# Editing a nanobody against an Enterococcus LysM domain protein

Target, a LysM domain protein from Enterococcus (possibly one domain of it): MAKEKKASSKEENKKELSKTTQKTIHTVSEGETASEIATRYHMSLRKLLDLNELESSNQVTEGIRLLVE

Starting nanobody, numbered sequentially along the chain: QVQLVESGGGLVQAGGSLRLSCAASGSTISSMSTGWYRQAPGKQRELVAAIIKYDLERYGDFVKGRFTISRGNAKNTVYLQMNSLSVEDTAVYYCAARTRRSGGRRYKYWGQGTQVTVSS

Computed backbone of the complex, before any changes:
Amino acid sequence: MAKEKKASSKEENKKELSKTTQKTIHTVSEGETASEIATRYHMSLRKLLDLNELESSNQVTEGIRLLVE
Amino acid sequence: QVQLVESGGGLVQAGGSLRLSCAASGSTISSMSTGWYRQAPGKQRELVAAIIKYDLERYGDFVKGRFTISRGNAKNTVYLQMNSLSVEDTAVYYCAARTRRSGGRRYKYWGQGTQVTVSS
Repeated sequence: MAKEKKASSKEENKKELSKTTQKTIHTVSEGETASEIATRYHMSLRKLLDLNELESSNQVTEGIRLLVE
Repeated sequence: QVQLVESGGGLVQAGGSLRLSCAASGSTISSMSTGWYRQAPGKQRELVAAIIKYDLERYGDFVKGRFTISRGNAKNTVYLQMNSLSVEDTAVYYCAARTRRSGGRRYKYWGQGTQVTVSS
């Protein structure tokens, strides 16, 4: 046990509180794919793209805010 | 039935600006996803900009911050402000709208288009 960890860049102890809150907008994270987002929100990739006026999954890039209703 | 009428196209010098308008009738613009598409000769129609639910905006990659879509609800009109125009922006610009319907499918309505020509 000789591992010096780098200092924490951020403290984050807040728990998700409620499952009754449903997101309506999802901000795309670095490396996250459209298929993963569609699966997370229980819809097909095609439905996700159509809902957001996107033509292909390549347009789902980091920082884009997606409707996930 | 929704009708869409575009205006504001024309001839403009490279580097110039134009503002396109799309007047809607037959439905309230705020209840629809609305936007602008363009088509140059020999090319496929492509998304320029759209406003969707919750006023989220979409822009084609070629826009690169030069264009801004907006909505004037009192006039039931969607606008496209186009700045820093270049010859590659020459195309027919179409207004389009989708409404929500039972059964999950949305109908898409198109205007007749307005020509934008950018001279060098």

Every structure and effect described here is a computed prediction, with nothing measured in a lab.

## Variant 1

What does L56S+R58A+R106N do? In the binder's CDR2, Leu56 rests on target Arg65 and Leu67, while Arg58 hydrogen-bonds to target Asn52 and the Arg65 backbone. CDR3's Arg106 grazes target Asp50 and Leu51.

Result: A predicted loss, with no reliable placement on the target. Shortening both CDR2 side chains probably sacrifices packing and hydrogen bonds.

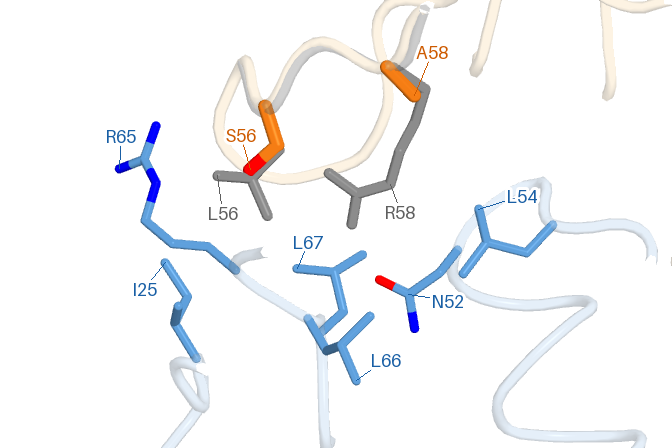
R58A and L56S near target Asn52, Arg65 and Leu67, with old side chains gray, new ones orange and target residues blue. The close-ups each come from a single predicted structure, whose polar contacts are dashed; the description keeps to bonds found in a majority of the models.

## Variant 2

How does K53A+Y107W fare? CDR2's Lys53 lies against target Leu67 and forms a salt bridge with Glu69. CDR3's Tyr107 has no consistent contact.

Result: The predicted effect is negative, and the binding position is uncertain. Alanine cannot keep the salt bridge, though the bulkier tryptophan may also matter.

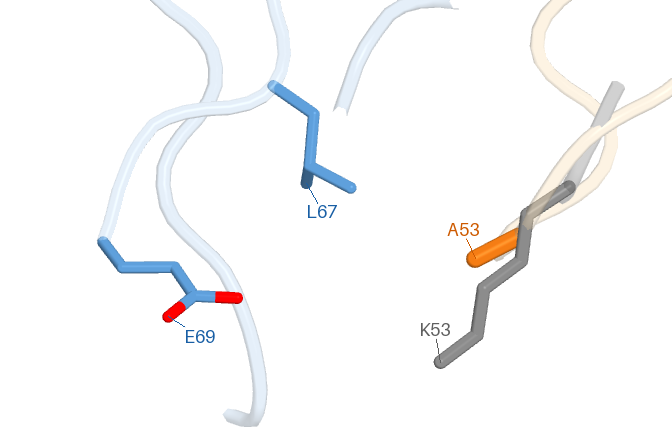
K53A beside target Leu67 and Glu69.

## Variant 3

What about I29V+T34L+K53S? It replaces the same lysine, along with two CDR1 residues that make no lasting target contact.

Result: This is a poorer predicted binder, lacking a dependable pose. Serine may be too short to reach the target, or the CDR1 edits may disturb the loop.

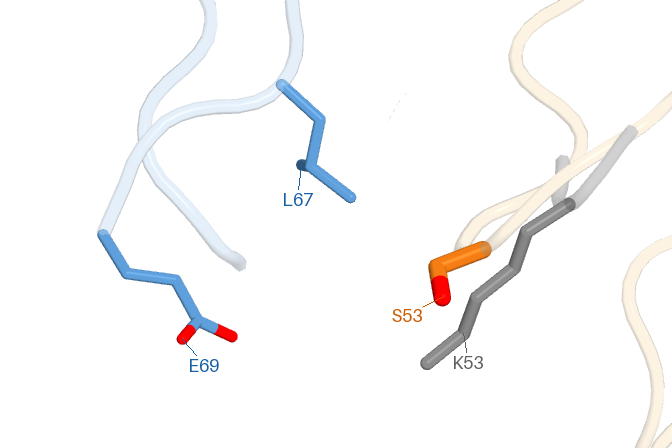
K53S beside target Leu67 and Glu69.

## Variant 4

What follows from R58E+R98H+R105W? Binder Arg58 bonds to target Asn52 and Arg65. In CDR3, Arg98 pairs with target Glu53, while Arg105 has no regular partner.

Result: The variant shows a predicted loss and no clear pose. Adding an acid and removing positive charges plausibly suits the area around target Glu53 poorly.

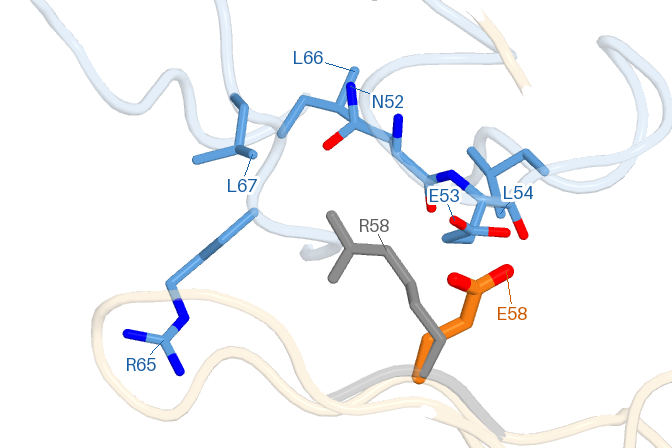
R58E near target Asn52, Glu53 and Arg65.

## Variant 5

What is the effect of I52H+R98H? CDR2's Ile52 sits against target Asn52, Glu53 and Leu67, and binder Arg98 forms its salt bridge with Glu53.

Result: Predicted binding is poorer, with placement unresolved. Histidine, polar and mostly uncharged, probably replaces neither isoleucine's hydrophobic surface nor arginine's charge.

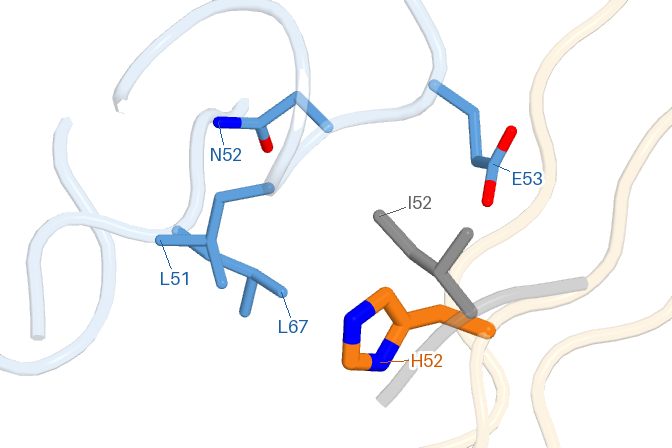
I52H among target Asn52, Glu53 and Leu67.

## Variant 6

How does S33R+R58F compare? CDR1's Ser33 has no stable contact, whereas binder Arg58 bonds to the target backbone at Asn52 and Arg65.

Result: A predicted loss without a trustworthy pose, so the starting design remains the baseline. Phenylalanine cannot supply those hydrogen bonds, and arginine may crowd position 33.

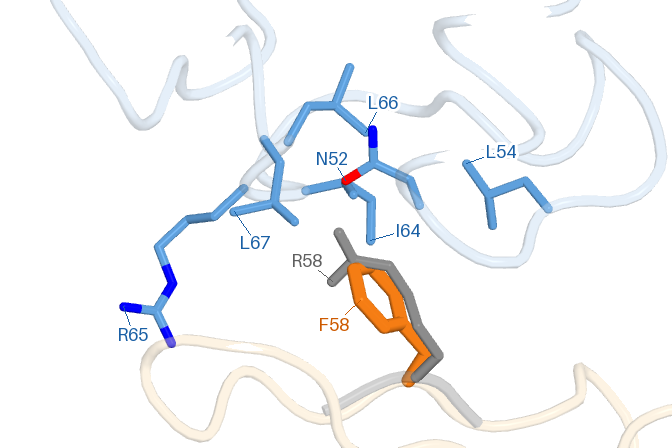
R58F near target Asn52, Leu54 and Arg65.

## Variant 7

What happens with S31D+S33T+L56I? Neither CDR1 serine consistently meets the target, and binder Leu56 touches target Arg65 and Leu67.

Result: A predicted gain makes this the baseline. The pose shifts: Thr33 meets target Glu53, Ile56 keeps only Arg65, and Asp31 has no steady partner. Binder Arg58 adds packing against Asn52 and Glu53, Arg98 bonds to the target's Asp50 backbone, and Ile52 leaves Glu53. Threonine's extra methyl may improve the fit, but its contribution is not isolated.

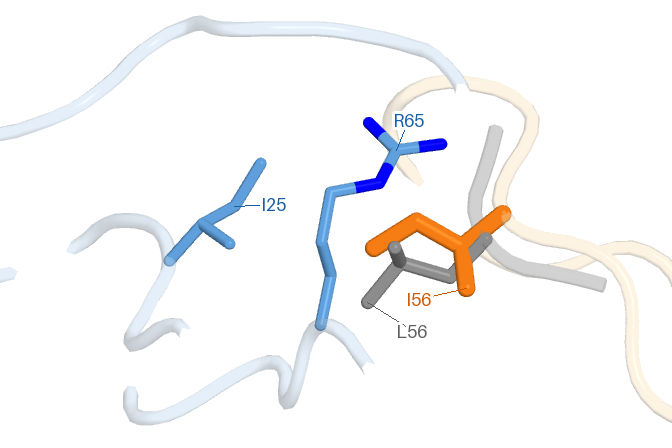
L56I beside target Ile25 and Arg65.

## Variant 8

What does I52L+Y54K+R58H do in CDR2? Ile52 touches target Asn52 and Leu67. Tyr54 lies on target Thr24, Ile25 and Leu67 and bonds to Glu69, while Arg58 holds the target backbone.

Result: The predicted effect is strongly negative, and no reliable pose emerges. Reshaping three contacting side chains probably disrupts both packing and hydrogen bonding.

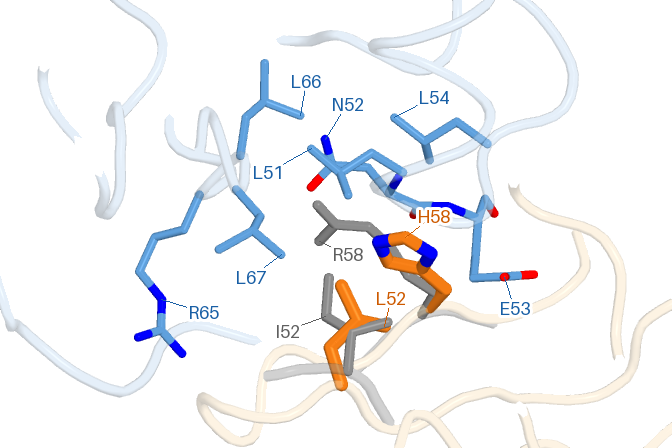
R58H and I52L near target Asn52, Glu53, Arg65 and Leu67.

## Variant 9

How does A50G+Y54F turn out? CDR2's Ala50 touches target Glu53, and binder Tyr54 hydrogen-bonds to target Glu69.

Result: A large predicted loss, with uncertain placement. Only a methyl and a hydroxyl disappear, so one or both may matter to the fit. Glycine could also loosen the backbone.

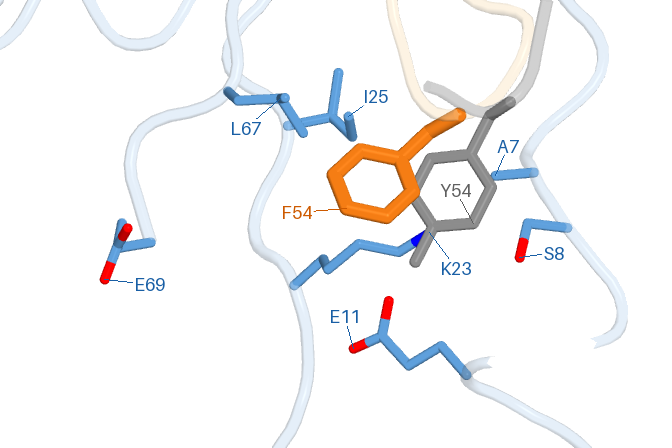
Y54F near target Ile25, Leu67 and Glu69.

## Variant 10

What comes of K53Q+R101D? Binder Lys53 contacts target Leu67 and pairs with Glu69, while CDR3's Arg101 has no persistent contact.

Result: This better predicted binder becomes the baseline. In a shifted pose, Gln53 touches target Gln22 and Leu67, and both it and Tyr54 bond to the target's Lys23 backbone. Salt bridges join binder Asp101 to Lys23 and binder Arg105 to Asp50, and Ile52 regains target Glu53. These contacts seem to outweigh the lost Glu69 pairing.

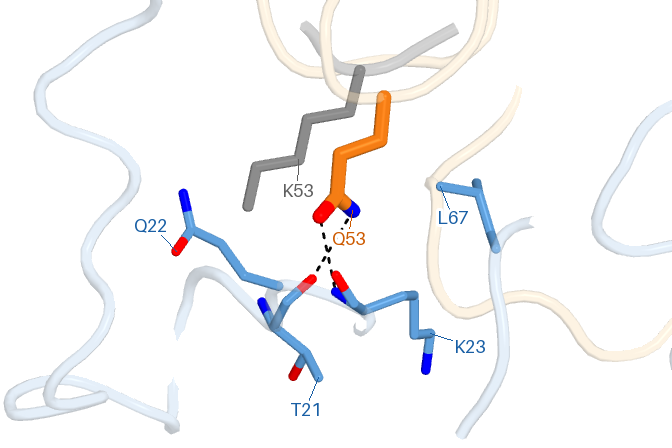
K53Q beside target Gln22, Lys23 and Leu67.

## Variant 11

Where does R58Y+R105K lead? Binder Arg58 bonds to target Asn52 and Arg65, and binder Arg105 now forms salt bridges with target Asp50 and Glu53.

Result: The predicted loss is large, and the pose is unresolved. Lysine keeps the charge and tyrosine can still hydrogen-bond, so the contacts do not readily explain its size.

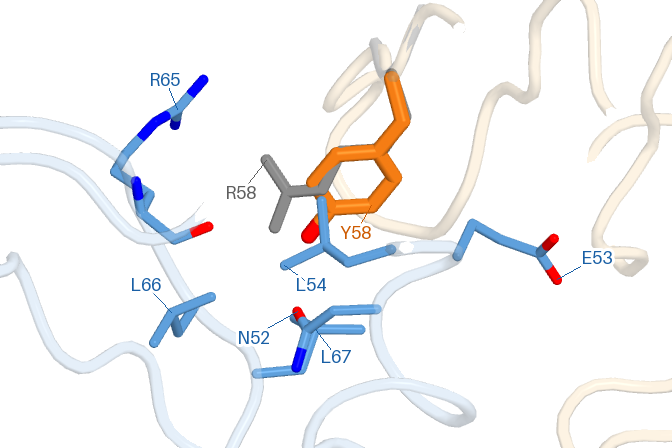
R58Y near target Asn52, Glu53 and Arg65.

## Variant 12

What does R105Y+Y107W change in CDR3? Arg105 pairs with target Asp50 and Glu53, and Tyr107 now rests against Glu53 and hydrogen-bonds to it.

Result: The predicted effect is negative. Tyr105 touches target Lys47 and Leu51 and bonds to Glu69. Trp107 keeps the packing without the hydrogen bond, and binder Arg98 loses its bond to the Asp50 backbone. Taking polar partners from Glu53 at both positions may cost too much.

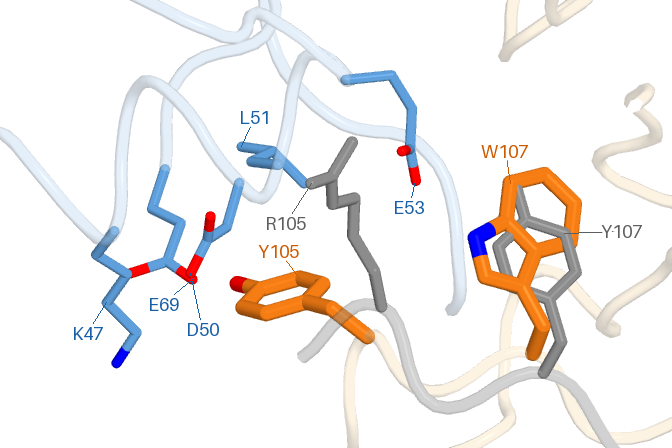
R105Y and Y107W among target Lys47, Asp50, Leu51, Glu53 and Glu69.

## Variant 13

How does T33N+R58Y fare? Binder Thr33 leans on target Glu53, while Arg58 bonds to target Asn52 and Arg65.

Result: Predicted binding is about unchanged, and the baseline stays. The pose shifts, with Asn33 bonding to Glu53 and Tyr58 keeping bonds to Asn52 and the Arg65 backbone. Binder Ile56 gains packing while Ala50 and Gln53 lose some. Tyrosine can apparently stand in for arginine here, suggesting that variant 11's loss involves R105K or the absence of Asn33.

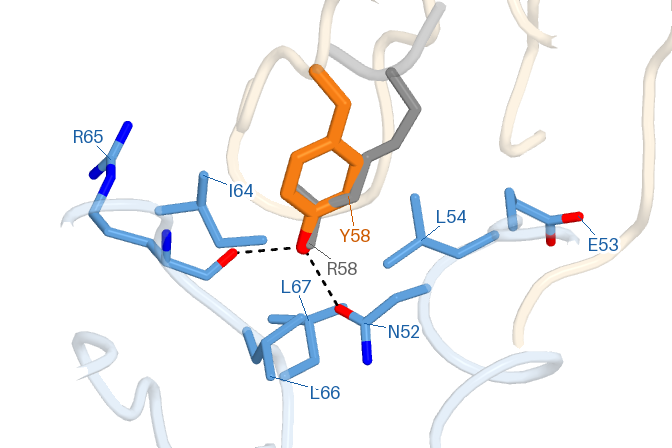
R58Y among target Asn52, Leu54, Ile64 and Arg65.

## Variant 14

What about S30L+R98Y+G103A? Binder Arg98 pairs with target Glu53 and bonds to the Asp50 and Leu51 backbone. CDR1's Ser30 and CDR3's Gly103 lack regular contacts.

Result: This is a much poorer predicted binder, with no settled pose. Tyrosine probably cannot reproduce arginine's charged network, although the other edits may contribute.

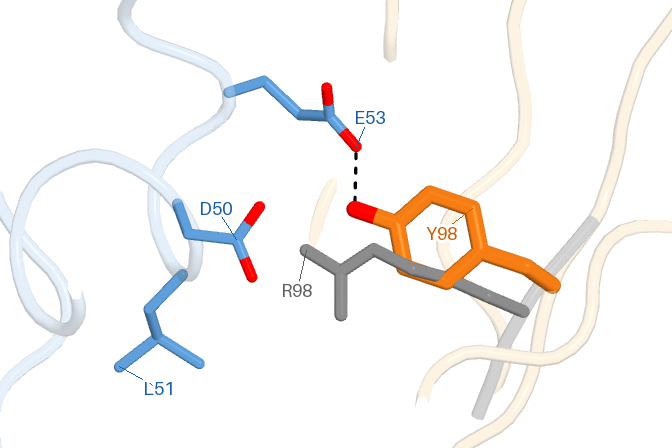
R98Y beside target Asp50, Leu51 and Glu53.

## Variant 15

What is the effect of I56Q+R98L? Binder Ile56 rests on target Arg65, and Arg98 links to target Asp50, Leu51 and Glu53.

Result: A large predicted loss leaves placement unclear. Leucine offers neither charge nor side-chain hydrogen bonds, a likely cause, and glutamine may pack less well than isoleucine.

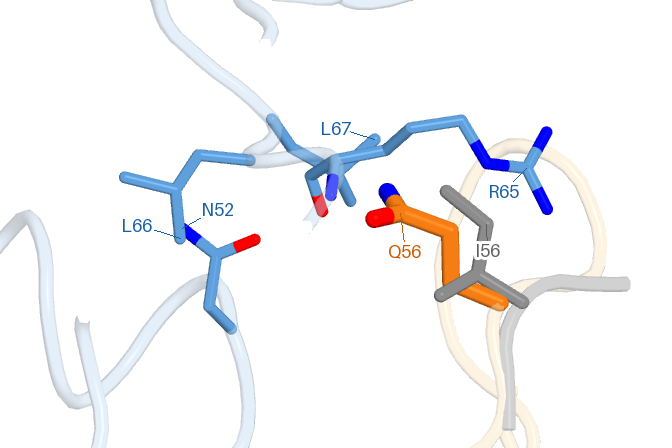
I56Q near target Arg65 and Leu67.

## Variant 16

What happens with G104S+R105Y? CDR3's Gly104 only brushes target Asp50, while Arg105 forms salt bridges with Asp50 and Glu53.

Result: The predicted effect is positive, and both edits join the baseline. Ser104 still just brushes Asp50. Tyr105 lies against target Lys23, Asp50 and Leu51 and bonds to Glu69, and the backbone of binder Arg100 gains a bond to Lys23. The ring appears to suit this patch. The contrast with variant 12 could reflect keeping Tyr107, adding Ser104, or both.

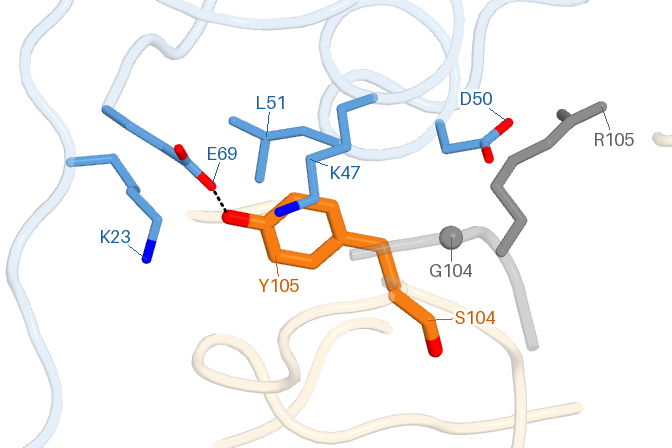
R105Y and G104S near target Lys23, Asp50, Leu51 and Glu69.

## Variant 17

How does Y54S+D101Q+G103S compare? Binder Tyr54 covers target Ile25 and Leu67 and bonds to Gln22 and the Lys23 backbone. In CDR3, Asp101 now only grazes target Thr20 and Lys23, and Gly103's backbone bonds to target Lys47.

Result: Predicted binding is far poorer, without a dependable pose. Losing the ring probably uncovers the hydrophobic patch, and replacing glycine may strain CDR3.

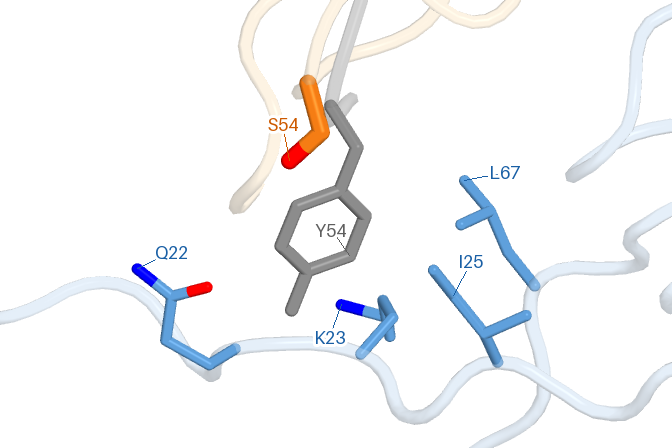
Y54S beside target Gln22, Lys23, Ile25 and Leu67.

## Variant 18

What follows from A50R+Y54L+Y105R? Binder Ala50 touches target Glu53, Tyr54 covers target Ile25 and Leu67, and Tyr105 spans target Lys23, Asp50 and Leu51.

Result: A large predicted loss, with no reliable placement. Arginine at 105 is tolerated in earlier baselines, so crowding at 50 or losing Tyr54's ring and hydroxyl seems a likelier main cause.

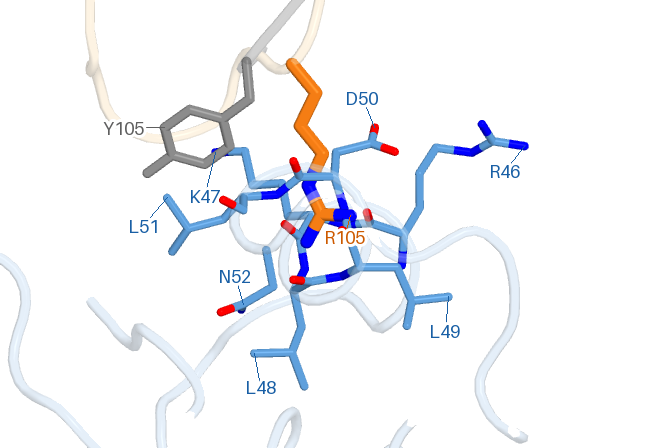
Y105R near target Lys47, Asp50 and Leu51.

## Variant 19

What does T33Y+R98I do? Both binder residues meet target Glu53, Thr33 through packing and Arg98 through a salt bridge.

Result: The predicted effect is strongly negative, and the pose is uncertain. Isoleucine cannot pair with the acid, and tyrosine may be too large for position 33.

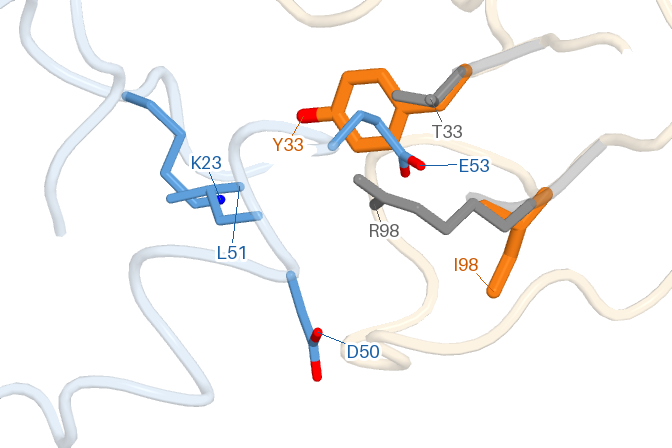
R98I and T33Y near target Asp50, Leu51 and Glu53.

## The best design

Variant 16 is the best overall, carrying S31D+S33T+K53Q+L56I+R101D+G104S+R105Y. It is a far better predicted binder than the start, and its modelled interface is moderately confident.

Its sequence: QVQLVESGGGLVQAGGSLRLSCAASGSTISDMTTGWYRQAPGKQRELVAAIIQYDIERYGDFVKGRFTISRGNAKNTVYLQMNSLSVEDTAVYYCAARTRDSGSYRYKYWGQGTQVTVSS

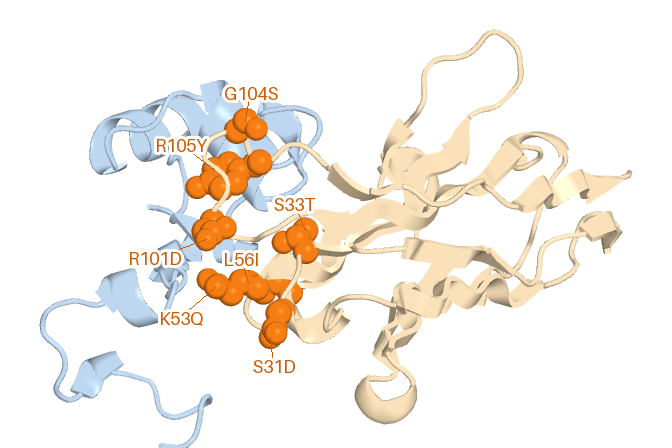
The whole final complex, with the target pale blue, the binder pale orange and side chains that differ from the start as orange spheres.

## What does this target want from a binder?

The predictions favor surrounding target Glu53 with a positive charge from binder Arg98, hydrogen bonds from Tyr107 and framework Tyr37, and compact side chains at 33 and 50. Position 58 appears to need a long hydrogen-bonding side chain for target Asn52 and the Arg65 backbone: arginine, or tyrosine alongside Asn33.

They also favor hydrophobic contact from binder Ile52, Tyr54 and Ile56 across target Ile25, Arg65 and Leu67. Binder Gln53 and Tyr54 bond to the target's Lys23 backbone, while Tyr105 combines ring packing with a bond to target Glu69.

The predictions disfavor replacing binder Arg98, Tyr54 or Ile52, placing very short side chains at 53 or 58, and putting bulky ones at 33 or 50 or tryptophan at 107. Because every variant combines edits, these preferences for single positions remain inferences.